Student: The target is the stress responsive A/B barrel domain from Flavobacteriaceae.

Target sequence: MNKGFIYIFLIFCCSTACQKRTEFHHVLLYTWSEVTETHEKEAFLELFENLPSKIEGLENVSIAKVENSVDGHDVVVDMTFQSKTFLKNYQNHPNHQKIEHLADKIIRDYSYFQYALK

Starting minibinder: MKIKLKDIKSVKLEIDKDKVTLEDLIEILKELIKEIDPEAKELEIELQKSKNPNNISFEATSEDYPNVEYIAIYSKEKNILNILIFEEEEEEEQ

The two are predicted to dock like this:
């Protein structure tokens, strides 16, 4: 058996071991301003949709309409990080500032919570 | 470094949305940015990776106007092109 075959096997095993990380969720709840138009809502949410390709450790962004909320929120943005240590990559990213400044124009209220799986 | 929202422009497109090509959107975007900021010559436009199939989004920059960045989002459902204009503030030395 040649040594190159053994080397490839070891690399493959390391890749599969990463699947057992404790993922970390940063969940944002937004309430639209009463005057915000639908196309402005779409533009705001698209800034989040573009983030996984730009921010290391941000694996997914899930966006959904809130069906019921005690606090009256309209939309949830669930950001899934490989681990808690990657949250700072979002917090320090220039696109986070862009989101915050756009939110100043189109968001009436927001809240957030965070959790880790397992 | 601080980045702030300079302006938002929204344009309803008067073209058949079922026939809008990516090249059409890029040309429209170039013309709109030229009208908004004539200083932004020689635009570099990059298609963004997005999971939302109803949107097409771009980032645009110009070497001739380096403190400003444009994020453009086309909504297929609404046939509206949104242009978000961000400006970088200069650093202050302390």
């Amino acid at each position: 058996m040649n040594k190159g075959f053994i080397y490839i096997f070891l690399i493959f095993c390391c890749s599969t071991a990463c699947q057992k990380r404790t993922e970390f969720h940063h969940v944002l709840l937004y309430t639209w301003s009463e005057v915000t138009e639908t196309h402005e809502k779409e533009a705001f949410l698209e800034l989040f949709e573009n983030l996984p390709s730009k921010i290391e450790g941000l694996e997914n962004v899930s966006i959904a309409k809130v069906e019921n909320s005690v606090d009256g929120h309209d939309v949830v943005v669930d950001m899934t990080f490989q681990s808690k240590t990657f949250l700072k990559n979002y917090q320090n990213h220039p696109n986070h500032q862009k989101i915050e400044h756009l939110a100043d124009k189109i968001i009436r209220d927001y809240s957030y919570f965070q959790y880790a799986l397992k | 470094m601080k980045i702030k929202l300079k302006d938002i422009k929204s344009v309803k497109l008067e073209i058949d949305k079922d026939k809008v090509t990516l090249e059409d959107l890029i040309e429209i975007l170039k013309e709109l940015i030229k009208e908004i900021d004539p200083e932004a010559k020689e635009l570099e436009i990059e298609l963004q990776k997005s999971k939302n199939p109803n949107n097409i989004s771009f980032e645009a920059t110009s070497e001739d106007y380096p403190n400003v960045e444009y994020i453009a989002i086309y909504s297929k459902e609404k046939n509206i092109l949104n242009i978000l204009i961000f400006e970088e503030e200069e650093e202050e030395e302390q």

Every structure and binding outcome here comes from prediction, with nothing measured.

The first round makes E14D, in a binder loop where Glu14 has no lasting contact with the target. Does that tend to improve or spoil predicted binding?

Tutor: It tends to improve it, so this variant becomes the template for further changes. Asp14 makes no lasting contact either. Elsewhere, the binder's Lys4 meets target His101 and its Asn82 gains a hydrogen bond to His39, while its Ser10 and Asn52 lose contacts. Nothing at the changed position explains the gain.

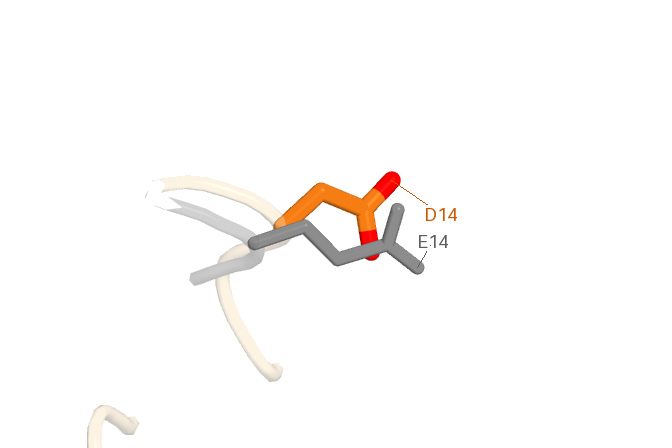
E14D, with no target residue near enough to draw; close-ups show old side chains in gray, new ones in orange and target residues in blue. In every panel, a dashed line is a polar contact in that particular model; a bond that most other predictions lack is treated as absent in the text.

Student: Next is E59Y, in the binder's third strand, where Glu59 forms a salt bridge with target Lys54. Is the variant predicted to be a stronger or weaker binder than the template?

Tutor: Neither, about on par, so the template stays. Tyr59 gives up the bridge and only grazes target Lys98. The bridge may be dispensable, or new hydrogen bonds from the binder's Ser10 and Gln48 may offset its loss.

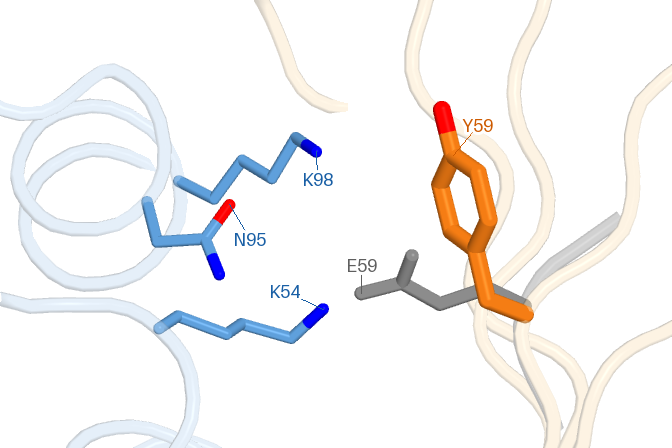
E59Y beside target Lys54, Asn95 and Lys98.

Student: In the binder's first strand, Leu5 rests against His101, Leu102 and Lys105 on a target helix. Is L5A predicted to be better, worse or the same?

Tutor: Worse. Ala5 still reaches the same residues, but a lone methyl group probably buries less of their nonpolar surface than leucine does.

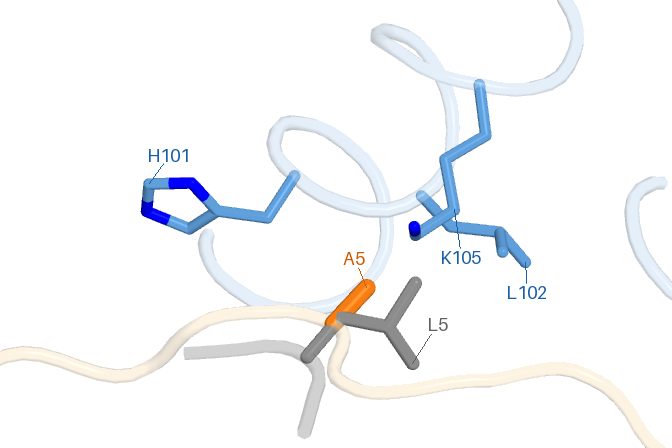
L5A with target His101, Leu102 and Lys105.

Student: E69N and F86N come together. The binder's Glu69, in strand four, pairs with the charge of target Lys98, and Phe86, in strand five, leans against that same lysine. What happens to predicted binding?

Tutor: It is spoiled badly, and no reliable placement of the binder emerges. Asparagine offers neither a negative charge for the lysine's tip nor a broad face for its hydrocarbon stem. Either loss could matter, and this round cannot separate them.

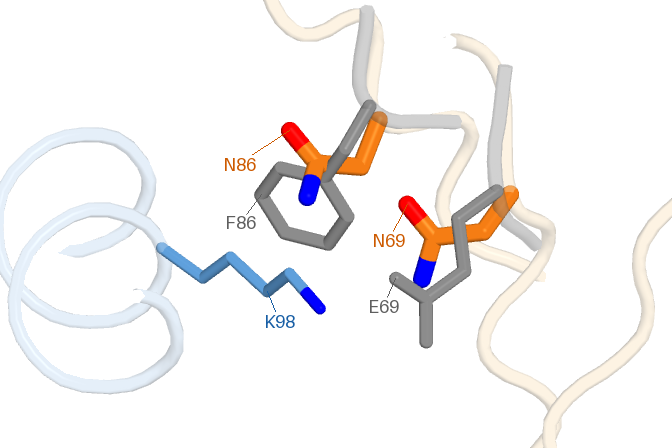
F86N and E69N near target Lys98, with the variant laid onto the earlier design's pose.

Student: The binder's Ile3, in strand one, nestles against target Pro94, Gln97 and Lys98, and its backbone hydrogen-bonds to Gln97 and His101. Does I3L give a stronger or weaker binder in the predictions?

Tutor: Weaker. Leu3 retains only the backbone bond to His101. Leucine is the same size as isoleucine but branches farther from the backbone, so shape seems to matter here as well as hydrophobicity.

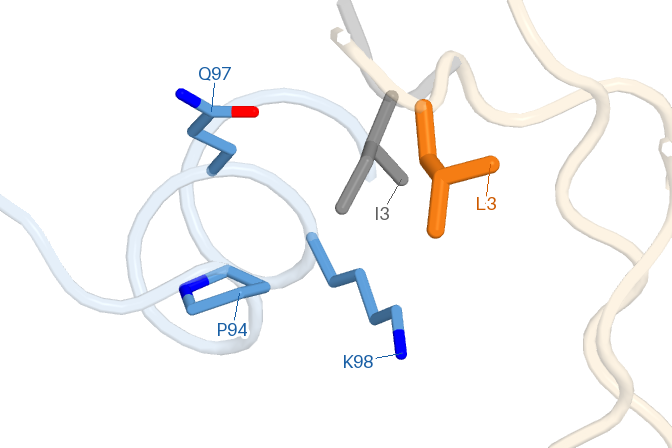
I3L with target Pro94, Gln97 and Lys98.

Student: Now F86L alone, replacing the binder ring that lies against target Lys98. Is the prediction better, worse or the same?

Tutor: Far worse, with no dependable bound arrangement. Glu69 is intact this time, so replacing Phe86 is enough to do the damage. The flat aromatic ring may cradle the lysine, or support the binder's own sheet, in a way leucine cannot.

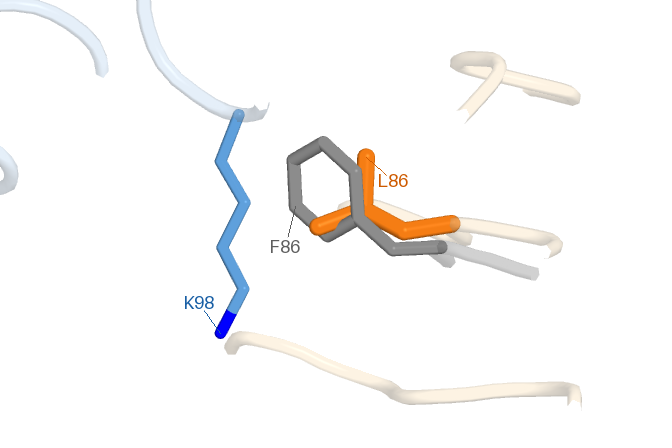
F86L near target Lys98.

Student: Gln48, in a binder loop, hydrogen-bonds to target Lys54. Is Q48F expected to improve binding or spoil it?

Tutor: To spoil it. Phe48 lies against target Asn50 and Lys54 but cannot make that hydrogen bond, and the binder's Ser57 loses its close fit with Glu46. This polar patch appears to prefer a polar partner.

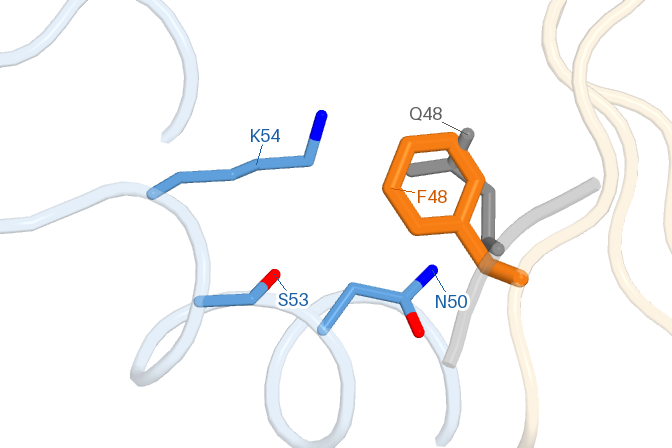
Q48F with target Asn50, Ser53 and Lys54.

Student: The next round combines K4P and S75D. The binder's Lys4, in strand one, touches target His101, and Ser75, in strand four, hydrogen-bonds to Glu42. Is the variant computed to be stronger or weaker?

Tutor: Much weaker. Neither new residue holds a lasting contact, the binder shifts, and its Ile3 and Leu5 lose part of their grip. Proline lacks a backbone NH and may distort the strand, while aspartate would be repelled by target Glu42. Either or both could be responsible.

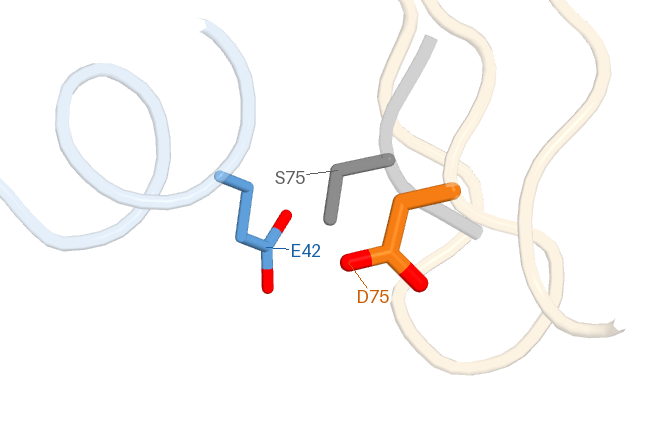
S75D beside target Glu42.

Student: Then K49R with F86I. The binder's loop residue Lys49 just brushes target Glu49 and Asn50, and Phe86 lies against Lys98. Better, worse or the same in the predictions?

Tutor: Far worse, and the binder finds no convincing position. K49R is not tested alone, but the result resembles the other rounds that remove Phe86, which makes the missing ring the likelier cause.

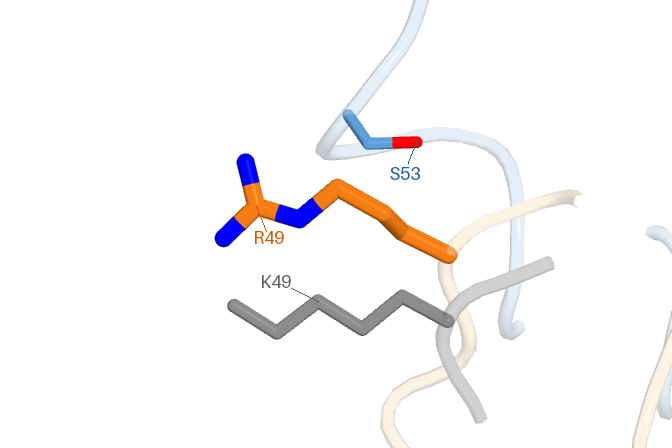
K49R near target Ser53.

Student: Ile8, in the binder's first strand, touches target Lys105 in the template. Does I8V tend to improve or spoil modelled binding?

Tutor: It spoils it badly. Val8 contacts target His101, Leu102 and Lys105, and the binder's Asp7 gains a salt bridge to Lys105. However, its Ile3 loses Lys98 and the backbone bond to His101, and its Lys4 loses His101 too. The strand seems to settle differently, though the contacts do not explain why so small a change costs so much.

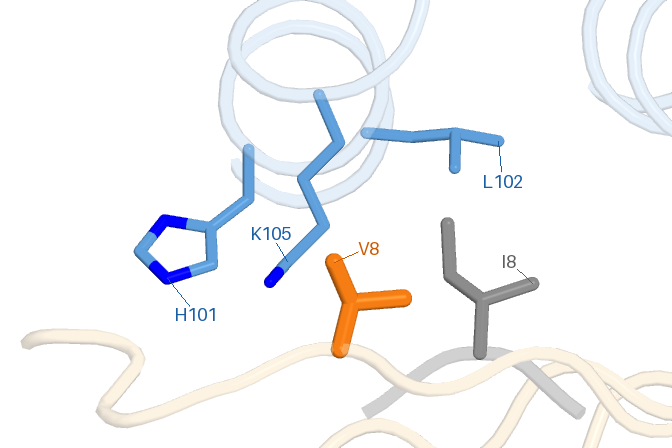
I8V with target His101, Leu102 and Lys105, with the old binder laid onto the new pose.

Student: What about K4F with I80V? The binder's Lys4 meets target His101, and Ile80, in strand five, sits against His39. Is that a stronger or weaker predicted binder?

Tutor: Weaker. Phe4 keeps the His101 contact, but Val80 no longer holds on to His39, and the binder's Ser75 loses its bond to Glu42. The shorter side chain at 80 is a plausible cause, though the two changes are not separated.

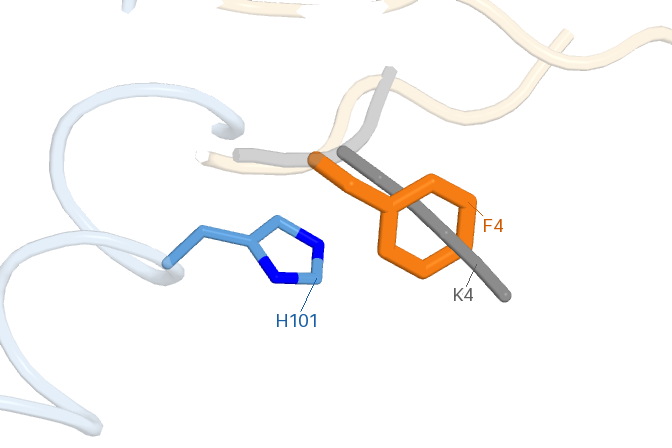
K4F beside target His101.

Student: Asn55, in the binder's third strand, lies against target Glu46 and hydrogen-bonds to it. Is N55R predicted to be better, worse or the same?

Tutor: Better, and it is carried into the template. Arg55 stretches along target Glu42 and Glu46 and forms salt bridges with Glu46 and Glu49. These glutamates line one face of a helix, so a long, positive side chain probably suits them better than a short, neutral one.

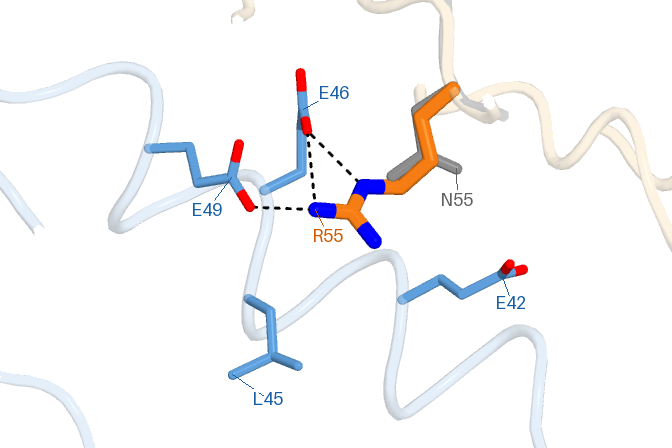
N55R with target Glu42, Leu45, Glu46 and Glu49.

Student: Next come S75V and N82V. The binder's Ser75 hydrogen-bonds to target Glu42, while Asn82, in strand five, hydrogen-bonds to His39 and touches both His39 and Ala43. Does the pair improve or spoil predicted binding?

Tutor: It improves it, and both join the template. Val75 fits against target His39 and Glu42, and Val82 against His39 and Ala43. The binder's Arg55 adds a bridge to Glu42, and its Glu77 no longer crowds that like charge. Valine favors strands, and snug nonpolar contact may outweigh the lost hydrogen bonds, but neither change can be credited alone.

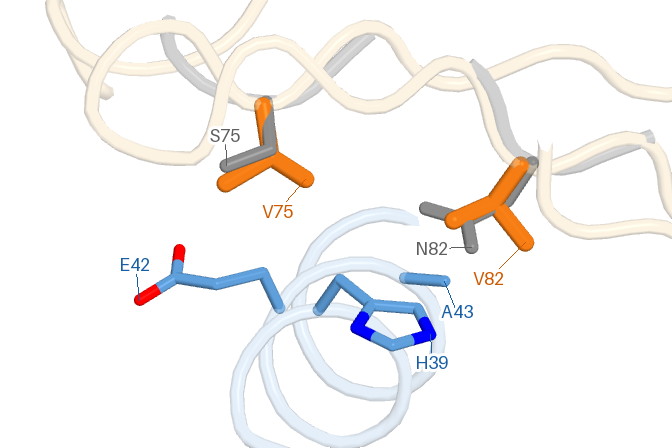
N82V and S75V with target His39, Glu42 and Ala43.

Student: I3F returns to the binder's Ile3, which contacts target Pro94, Gln97 and Lys98 and makes backbone bonds to Gln97 and His101. Stronger or weaker, as predicted?

Tutor: About on par, so Ile3 stays. Phe3 has less side-chain contact with Pro94 and Gln97, but keeps Lys98 and the backbone bonds. Leucine preserved less of this in the earlier template, which may explain why it fared worse.

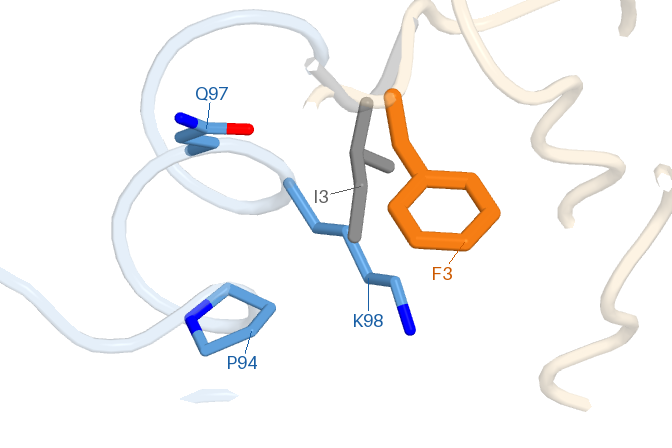
I3F with target Pro94, Gln97 and Lys98.

Student: Now I73M with L84A. The binder's Ile73, in strand four, lies against target Ala43 and Glu46, and Leu84, in strand five, against Leu47 and Leu102. Is the prediction better, worse or the same?

Tutor: Far worse, with no trustworthy complex to inspect. Alanine could leave a hollow where leucines from both target helices meet the binder, and flexible methionine may fit less firmly than isoleucine. Their shares of the loss are unknown.

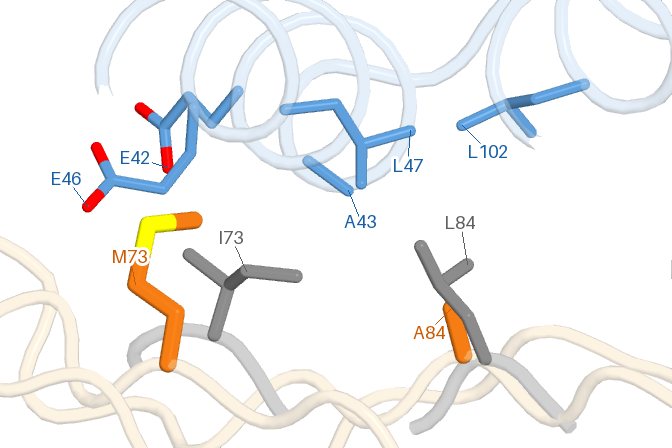
I73M and L84A near target Glu42, Ala43, Glu46, Leu47 and Leu102.

Student: K4R and I8V both alter the binder's first strand. Lys4 touches target His101, and Ile8 now only skims Leu102 and Lys105. Do they improve or spoil predicted binding?

Tutor: They seem to do neither, and the template stays. Arg4 makes only glancing contact with His101, while Val8 rests against Lys105. Since I8V alone was very costly earlier, its effect apparently depends on context. Either Arg4 or the changes adopted since could account for the difference.

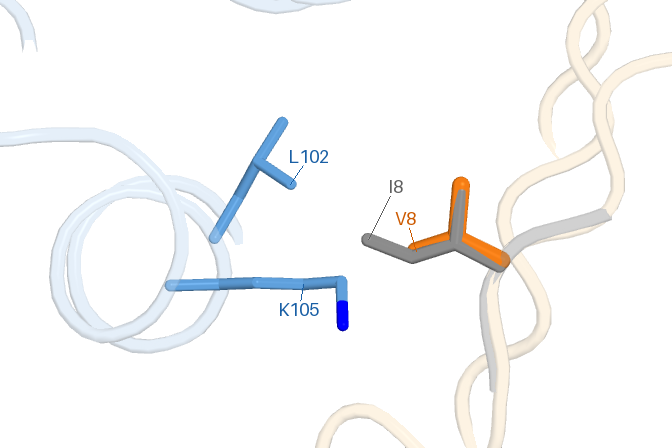
I8V with target Leu102 and Lys105.

Student: Which design comes out best overall?

Tutor: The one carrying E14D, N55R, S75V and N82V. It is predicted to bind far better than the starting design, with a confidently modelled interface.

Final sequence: MKIKLKDIKSVKLDIDKDKVTLEDLIEILKELIKEIDPEAKELEIELQKSKNPNRISFEATSEDYPNVEYIAIYVKEKNILVILIFEEEEEEEQ

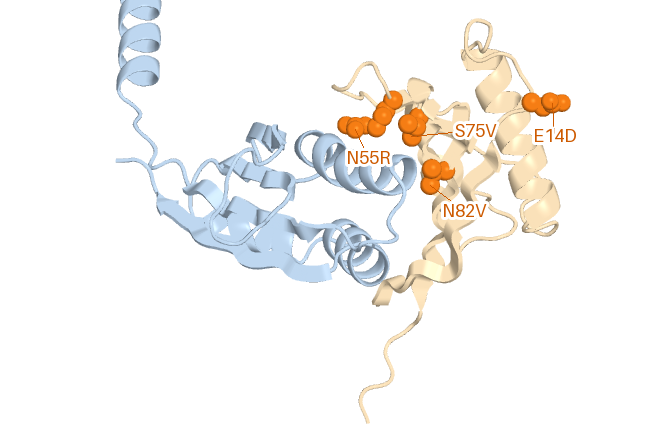
The final complex, with the target in pale blue, the binder in pale orange and side chains that differ from the start as orange spheres.

Student: So what does this target want from a binder?

Tutor: The predictions favor a sheet that covers two target helices with well-fitted nonpolar side chains. On one side, binder Phe86 lies against target Lys98, Leu5 against His101, Leu102 and Lys105, and position 3 takes isoleucine or phenylalanine with its backbone bonds intact. In the middle, binder Ile73 and Leu84 cover target Ala43, Leu47 and Leu102. On the other side, binder Ile80 and valines at 75 and 82 surround target His39, though the evidence for these and the middle positions comes from paired changes.

Around that center, the predictions favor arginine at binder position 55, facing target Glu42, Glu46 and Glu49, and a hydrogen-bonding residue at 48 for Lys54. The salt bridge from binder Glu59 looks replaceable. They disfavor losing the ring at 86, shrinking Leu5 or placing leucine at 3, and they suggest caution with shortening Ile8, putting proline in the first strand or setting an acidic side chain opposite target Glu42.